Substitutions in a minibinder against a DUF1697 domain-containing protein

The target is a DUF1697 domain-containing protein from Sphingobacterium.

Target sequence: MKEQKQTTYIVLLRAVNVSGKNMIKMAELRQELQVAGFSNVITYIQSGNILLKSLEPADIVAGKVKVLIEDKFGLTLEVFVLDRSFLQKALDKIPIKGKLAPNHLFITVLNKEPDKALLEKVKAIDHADETFDIVENILYFYLPNGAARAKMSNNYFEKKLHVIATGRNLNTYQKLLELAENF

Starting binder sequence: QNFAGMTVEEIKEVMREIMQELKDNLDEDVDFDDVFADYFMMFLEGLYDEAGLDGSDDDGDAFEEKLANKLGMTKEQLEAIYDVFEEYFGQ

Every structure and binding outcome described here is a computational prediction, not a measurement.

Changing binder phenylalanine 85 to threonine weakens predicted binding. Phe85, in helix 4, has no stable contact with the target, yet the mutant cannot be placed reliably. The ring may support the binder's own fold.

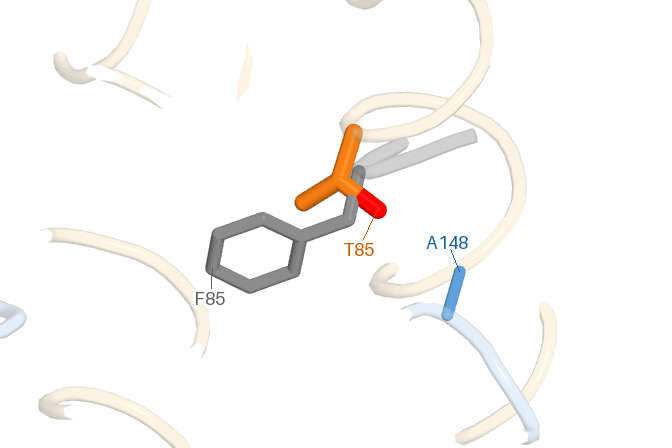
Phenylalanine 85 to threonine near target Ala148, with the old side chain gray, the new one orange and the target blue. Throughout, dashed lines are the polar contacts of just the one model drawn; some don't hold up in repeat predictions, and the text doesn't count them.

With glutamate 45 changed to tyrosine, the binder scores below the starting design. From helix 2, Glu45 hydrogen-bonds to target Asn154, Thr166 and the backbone of Ala15. The mutant's placement is uncertain, suggesting that a bulky ring cannot replace the carboxylate among these polar groups.

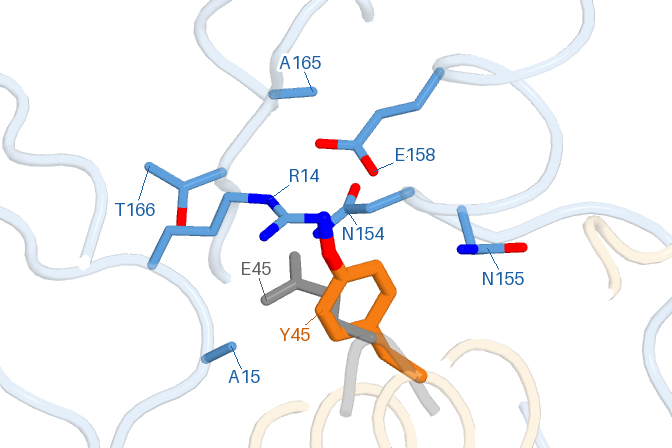
Glutamate 45 to tyrosine, with target Arg14, Ala15, Asn154 and Thr166.

Methionine 41 to tryptophan, also in binder helix 2, is expected to hurt. Met41 nestles against target Phe106, Phe141, Ser153 and Asn154, whereas the mutant yields no dependable complex. The site probably accommodates a flexible chain more easily than a large, rigid indole.

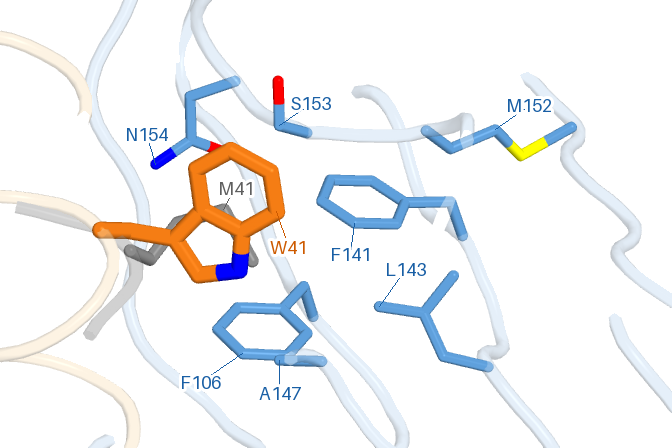
Methionine 41 to tryptophan, overlaid on the earlier pose, with target Phe106, Phe141, Ser153 and Asn154.

The mutant taking glutamate 64 to arginine, in helix 3, is predicted to bind better and becomes the running best. Glu64 has no lasting target contact, while Arg64 rests against target Arg149, and binder Asp34 gains a hydrogen bond to target Asn103. Neighboring arginines should repel, so local charge does not explain the improvement.

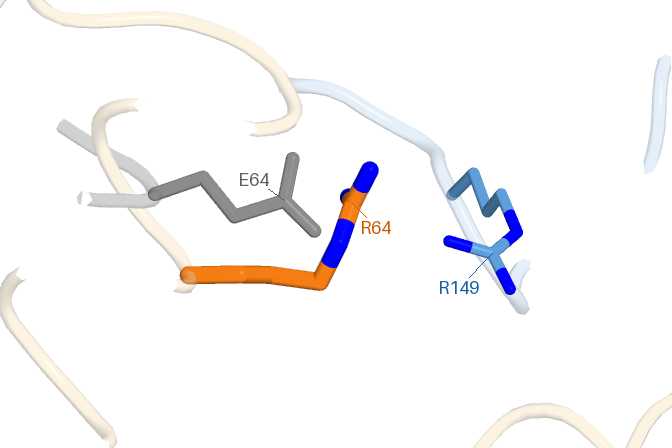
Glutamate 64 to arginine beside target Arg149.

Predicted binding is far weaker after changing binder valine 30 to phenylalanine. This loop valine only grazes target Tyr44 and Ile45, but the mutant has no well-defined position on the target. There may be too little room for a broad ring so near the backbone.

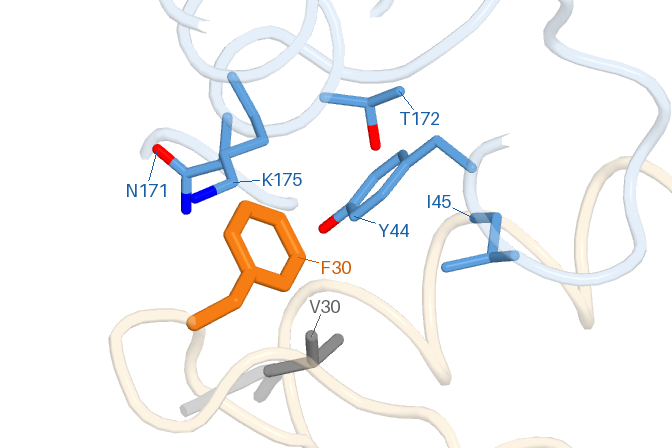
Valine 30 to phenylalanine, with target Tyr44, Ile45 and Thr172.

Phenylalanine 40 to glutamate, in binder helix 2, scores far above the running best and is carried forward. Phe40 lies against target Ala147 and Ala148. Glu40 keeps the Ala147 contact and hydrogen-bonds to the Ala148 backbone, which plausibly prefers a polar partner. Elsewhere, binder Asn25 and Leu26 gain contacts with target Gln46 and Ile45, while binder Asp34 and Asp38 lose hydrogen bonds, so the effect may not be wholly local.

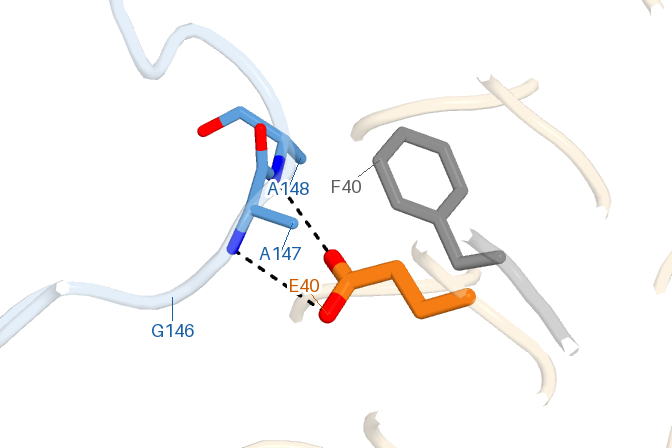
Phenylalanine 40 to glutamate, with target Gly146, Ala147 and Ala148.

Changing binder phenylalanine 89 to tyrosine leaves predicted binding about the same and is not kept. In the terminal loop, Phe89 leans on target His104, Asn145 and Gly146, whereas Tyr89 merely brushes target Asn145 through Ala148. The original packing appears to contribute little.

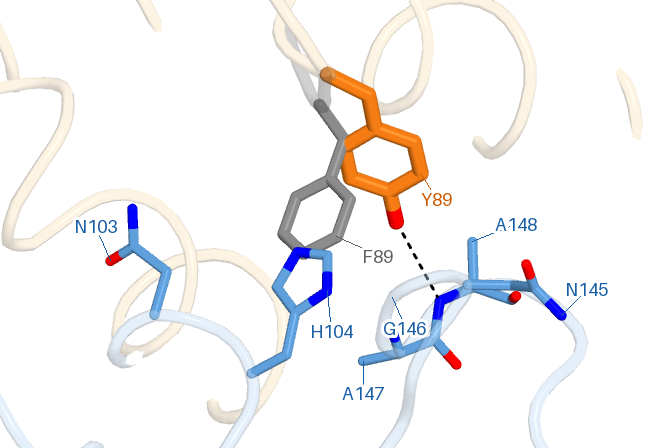
Phenylalanine 89 to tyrosine, with target His104, Asn145 and Gly146.

Alanine 37 to leucine, in binder helix 2, scores level with the running best, which stands. Ala37 touches target Asn103 and Phe106, and Leu37 reaches target His104, Phe106 and Gly146. A larger nonpolar group seems to fit, though any benefit may be offset by a lost backbone hydrogen bond from binder Asp34 to target Asn171.

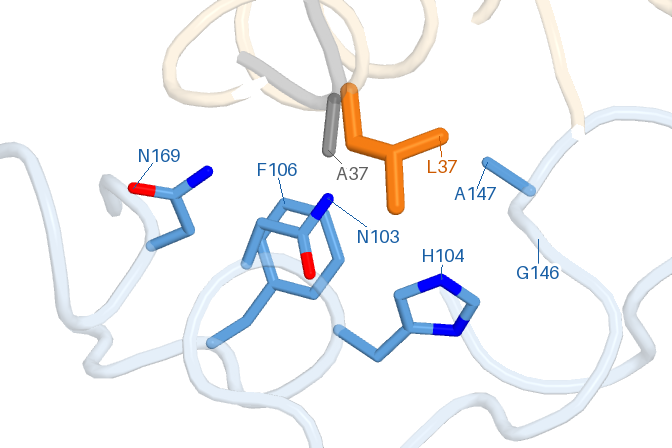
Alanine 37 to leucine, with target Asn103, His104, Phe106 and Gly146.

Phenylalanine 43 to leucine, in the same helix, is expected neither to help nor to hurt and is set aside. The ring contacts target Val18 and Ser19, while leucine only skims target Asn17 and Ser19. Close aromatic packing on this target loop looks dispensable.

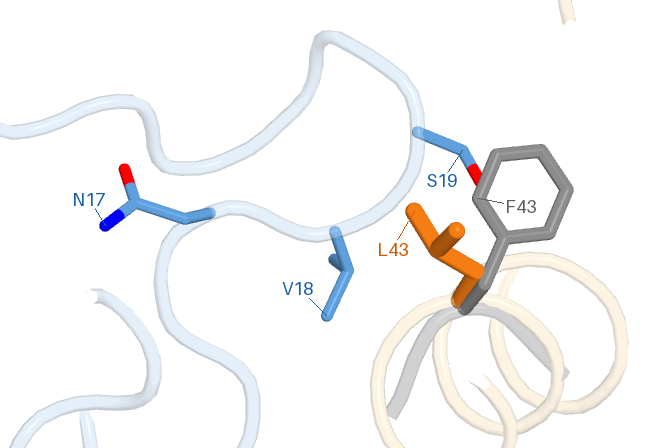
Phenylalanine 43 to leucine, with target Asn17, Val18 and Ser19.

Predicted binding holds steady when binder phenylalanine 89 is changed to glutamate, so the running best stays. A hydrogen bond to target His104 replaces the ring's packing against target His104, Asn145 and Gly146, in what appears to be an even exchange.

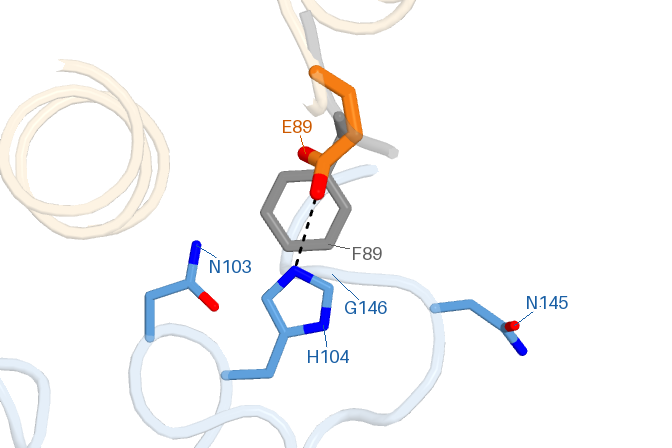
Phenylalanine 89 to glutamate, with target His104, Asn145 and Gly146.

A mutant combining alanine 37 to serine with phenylalanine 89 to glutamate is predicted to bind far worse. The binder sits differently: Ser37 meets target Val18 instead of Asn103 and Phe106, and Glu89 moves from around target His104 to Ser19 and Lys21. Because Glu89 alone is neutral, the serine is implicated, by itself or in combination. Its hydroxyl may suit target Phe106 less well than nonpolar alanine or leucine does.

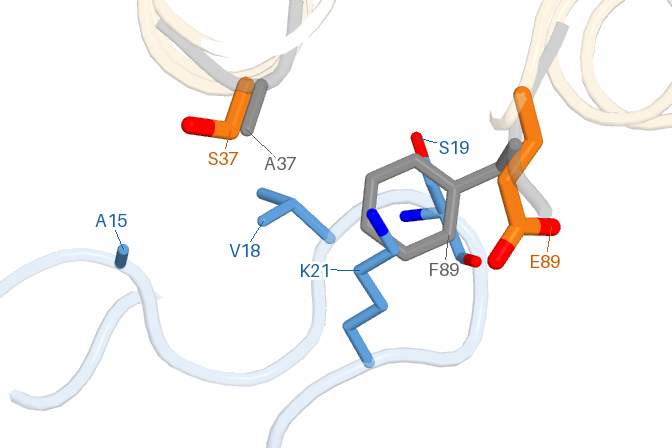
Alanine 37 to serine and phenylalanine 89 to glutamate, with the old binder overlaid on the new pose near target Val18, Ser19 and Lys21.

Glutamate 50 to aspartate, in binder helix 2, makes no appreciable difference to predicted binding and is not retained. Glu50 hardly reaches target Lys21, whereas Asp50 forms a salt bridge with it. The cost of shedding water may cancel the attraction.

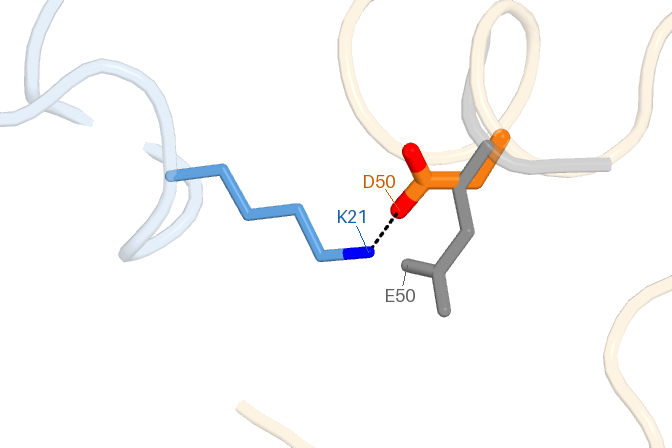
Glutamate 50 to aspartate beside target Lys21.

With arginine 64 changed to alanine, the binder scores on a par with the running best, and Arg64 stays. Alanine gives up the contact with target Arg149 and makes no stable replacement. The earlier gain here may therefore reflect removing glutamate more than adding arginine, although the binder has since acquired Glu40.

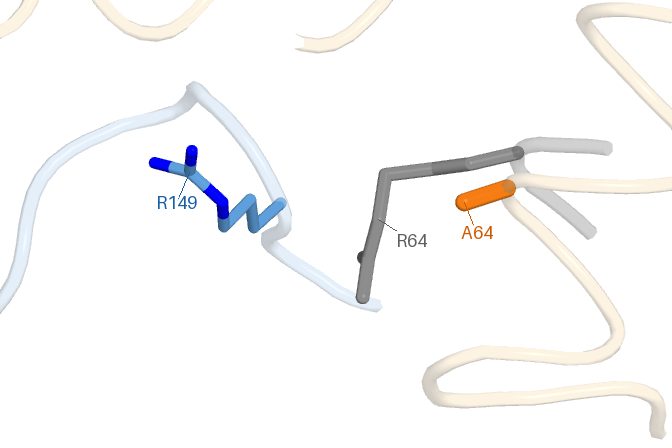
Arginine 64 to alanine beside target Arg149.

Asparagine 25 to glycine, in binder helix 1, is predicted to be neutral and is not adopted. Packing against target Gln46 gives way to a hydrogen bond from the binder backbone to the same residue, which perhaps compensates for the missing side chain.

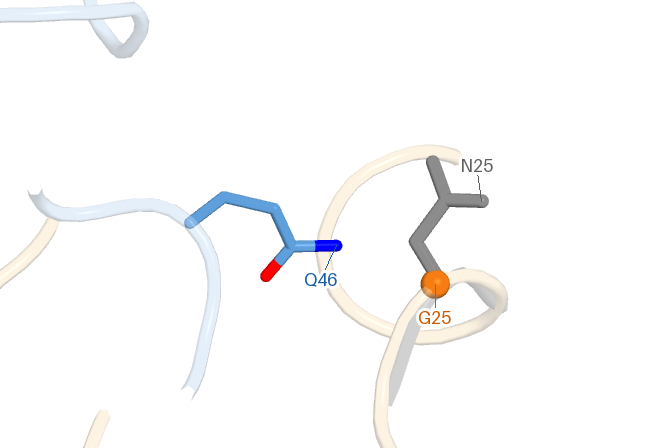
Asparagine 25 to glycine beside target Gln46.

Changing aspartate 49 to leucine, in binder helix 2, gives weaker predicted binding. Asp49 forms a salt bridge with target Arg14 and a hydrogen bond with target Asn155, and leucine can make neither. Binder Glu45 also loses its salt bridge with Arg14, suggesting that this arginine needs acidic partners.

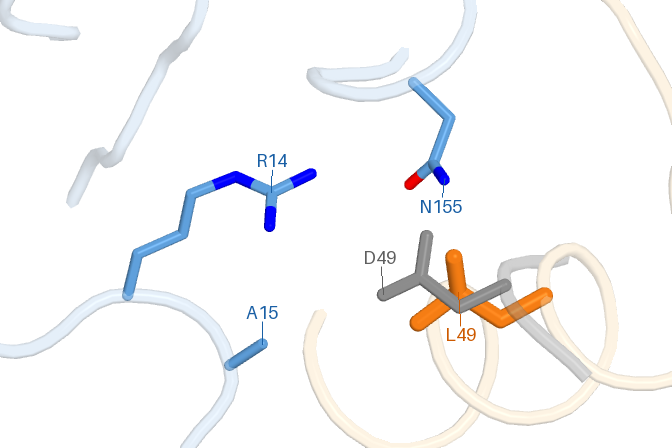
Aspartate 49 to leucine, with target Arg14, Ala15 and Asn155.

Together, the binder loop substitutions valine 30 to arginine and leucine 53 to glutamate score about the same as the running best, and neither is kept. Arg30 turns valine's faint contact with target Tyr44 into packing and a hydrogen bond, while Glu53 loses leucine's slight touch on target Asn155. Flexibility may let arginine fit where phenylalanine does not, though the effects of the pair cannot be separated.

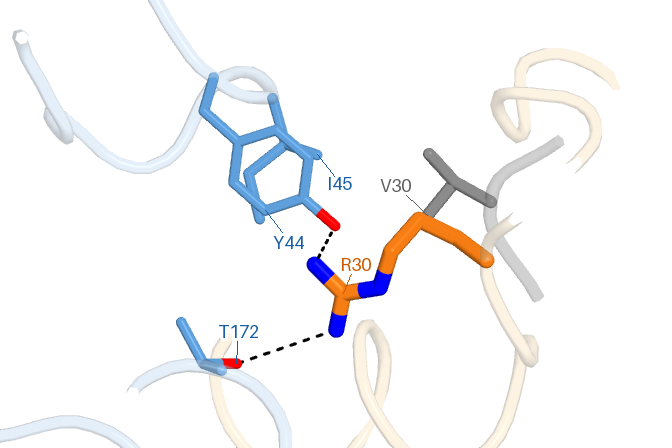
Valine 30 to arginine, with target Tyr44, Ile45 and Thr172.

Pairing aspartate 34 to glutamine with phenylalanine 36 to serine, in binder helix 2, leaves predicted binding similar and the running best in place. Gln34 preserves the backbone hydrogen bonds to target Asn169 and Asn171. Ser36 hydrogen-bonds to target Asn103, which Phe36 scarcely contacts. That gain may be balanced by binder Asp83 and Glu86 losing their salt bridges with target Arg149.

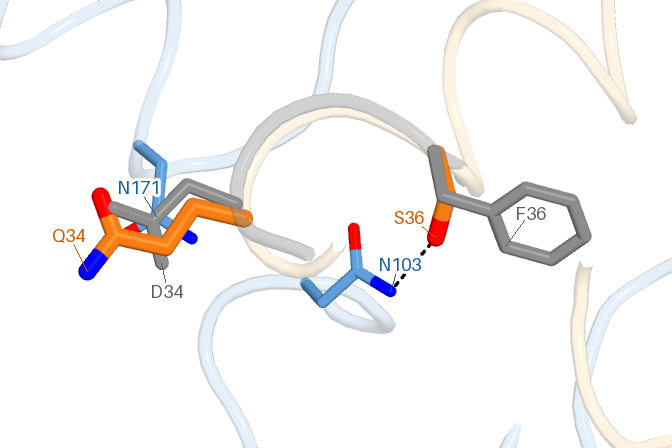
Aspartate 34 to glutamine and phenylalanine 36 to serine, with target Asn103 and Asn171.

Glycine 60 to glutamine, in binder helix 3, together with phenylalanine 89 to glutamate, is expected to help, and both are carried forward. Gly60 has no stable target contact, while Gln60 lightly touches target Ala148 through Lys151. Glu89 only grazes the patch that Phe89 covered. Binder Asp29 gains a salt bridge with target Lys175, and binder Asp34 and Asp38 regain hydrogen bonds as helix 1 loses contacts. Since Glu89 alone is neutral, Gln60 probably matters, alone or with it, perhaps because replacing glycine steadies the helix.

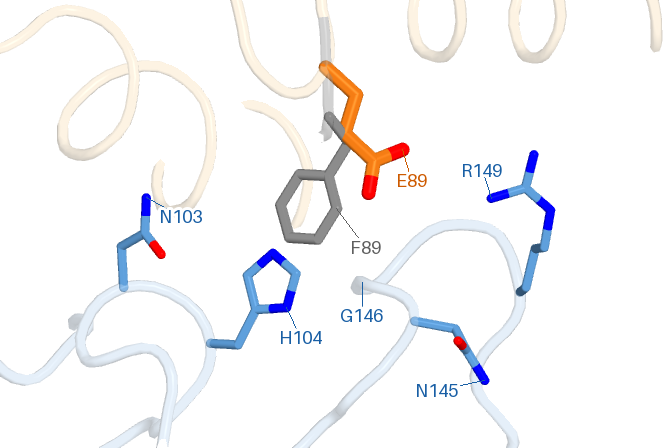
Phenylalanine 89 to glutamate, with target His104, Asn145, Gly146 and Arg149.

This mutant is the best of the series. It differs from the start by Glu40, Gln60, Arg64 and Glu89, has a confidently modelled interface and is predicted to bind far better than the starting design.

Final binder sequence: QNFAGMTVEEIKEVMREIMQELKDNLDEDVDFDDVFADYEMMFLEGLYDEAGLDGSDDDQDAFREKLANKLGMTKEQLEAIYDVFEEYEGQ

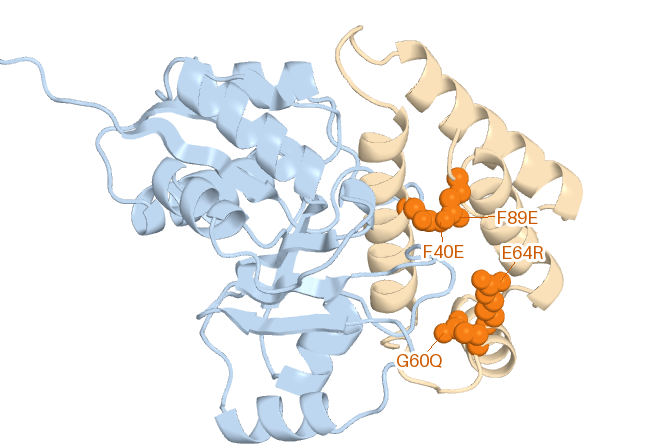
The final complex, with the target pale blue, the binder pale orange and side chains that differ from the start as orange spheres.

The predictions favor an interface carried by binder helix 2. Its nonpolar center places Val35 against target Ile45, Met41 against target Phe106 and Met42 against target Ser47 and Arg168, with alanine or leucine at binder position 37. Around this center, the binder backbone at position 34 and the side chain of Asp38 hydrogen-bond to target Asn169. Acidic side chains are favored at binder position 40, beside target Ala147 and Ala148, and at positions 45 and 49, facing target Arg14. In helix 3, the predictions favor arginine or alanine at 64 and glutamine at 60, the latter tested only alongside Glu89. Binder positions 25, 43, 50 and 89 tolerate the single substitutions tried.

The predictions disfavor phenylalanine at binder position 30, tryptophan at 41, tyrosine at 45, leucine at 49 and, at least alongside Glu89, serine at 37. They also favor keeping binder Phe85 over threonine, even though it makes no stable target contact.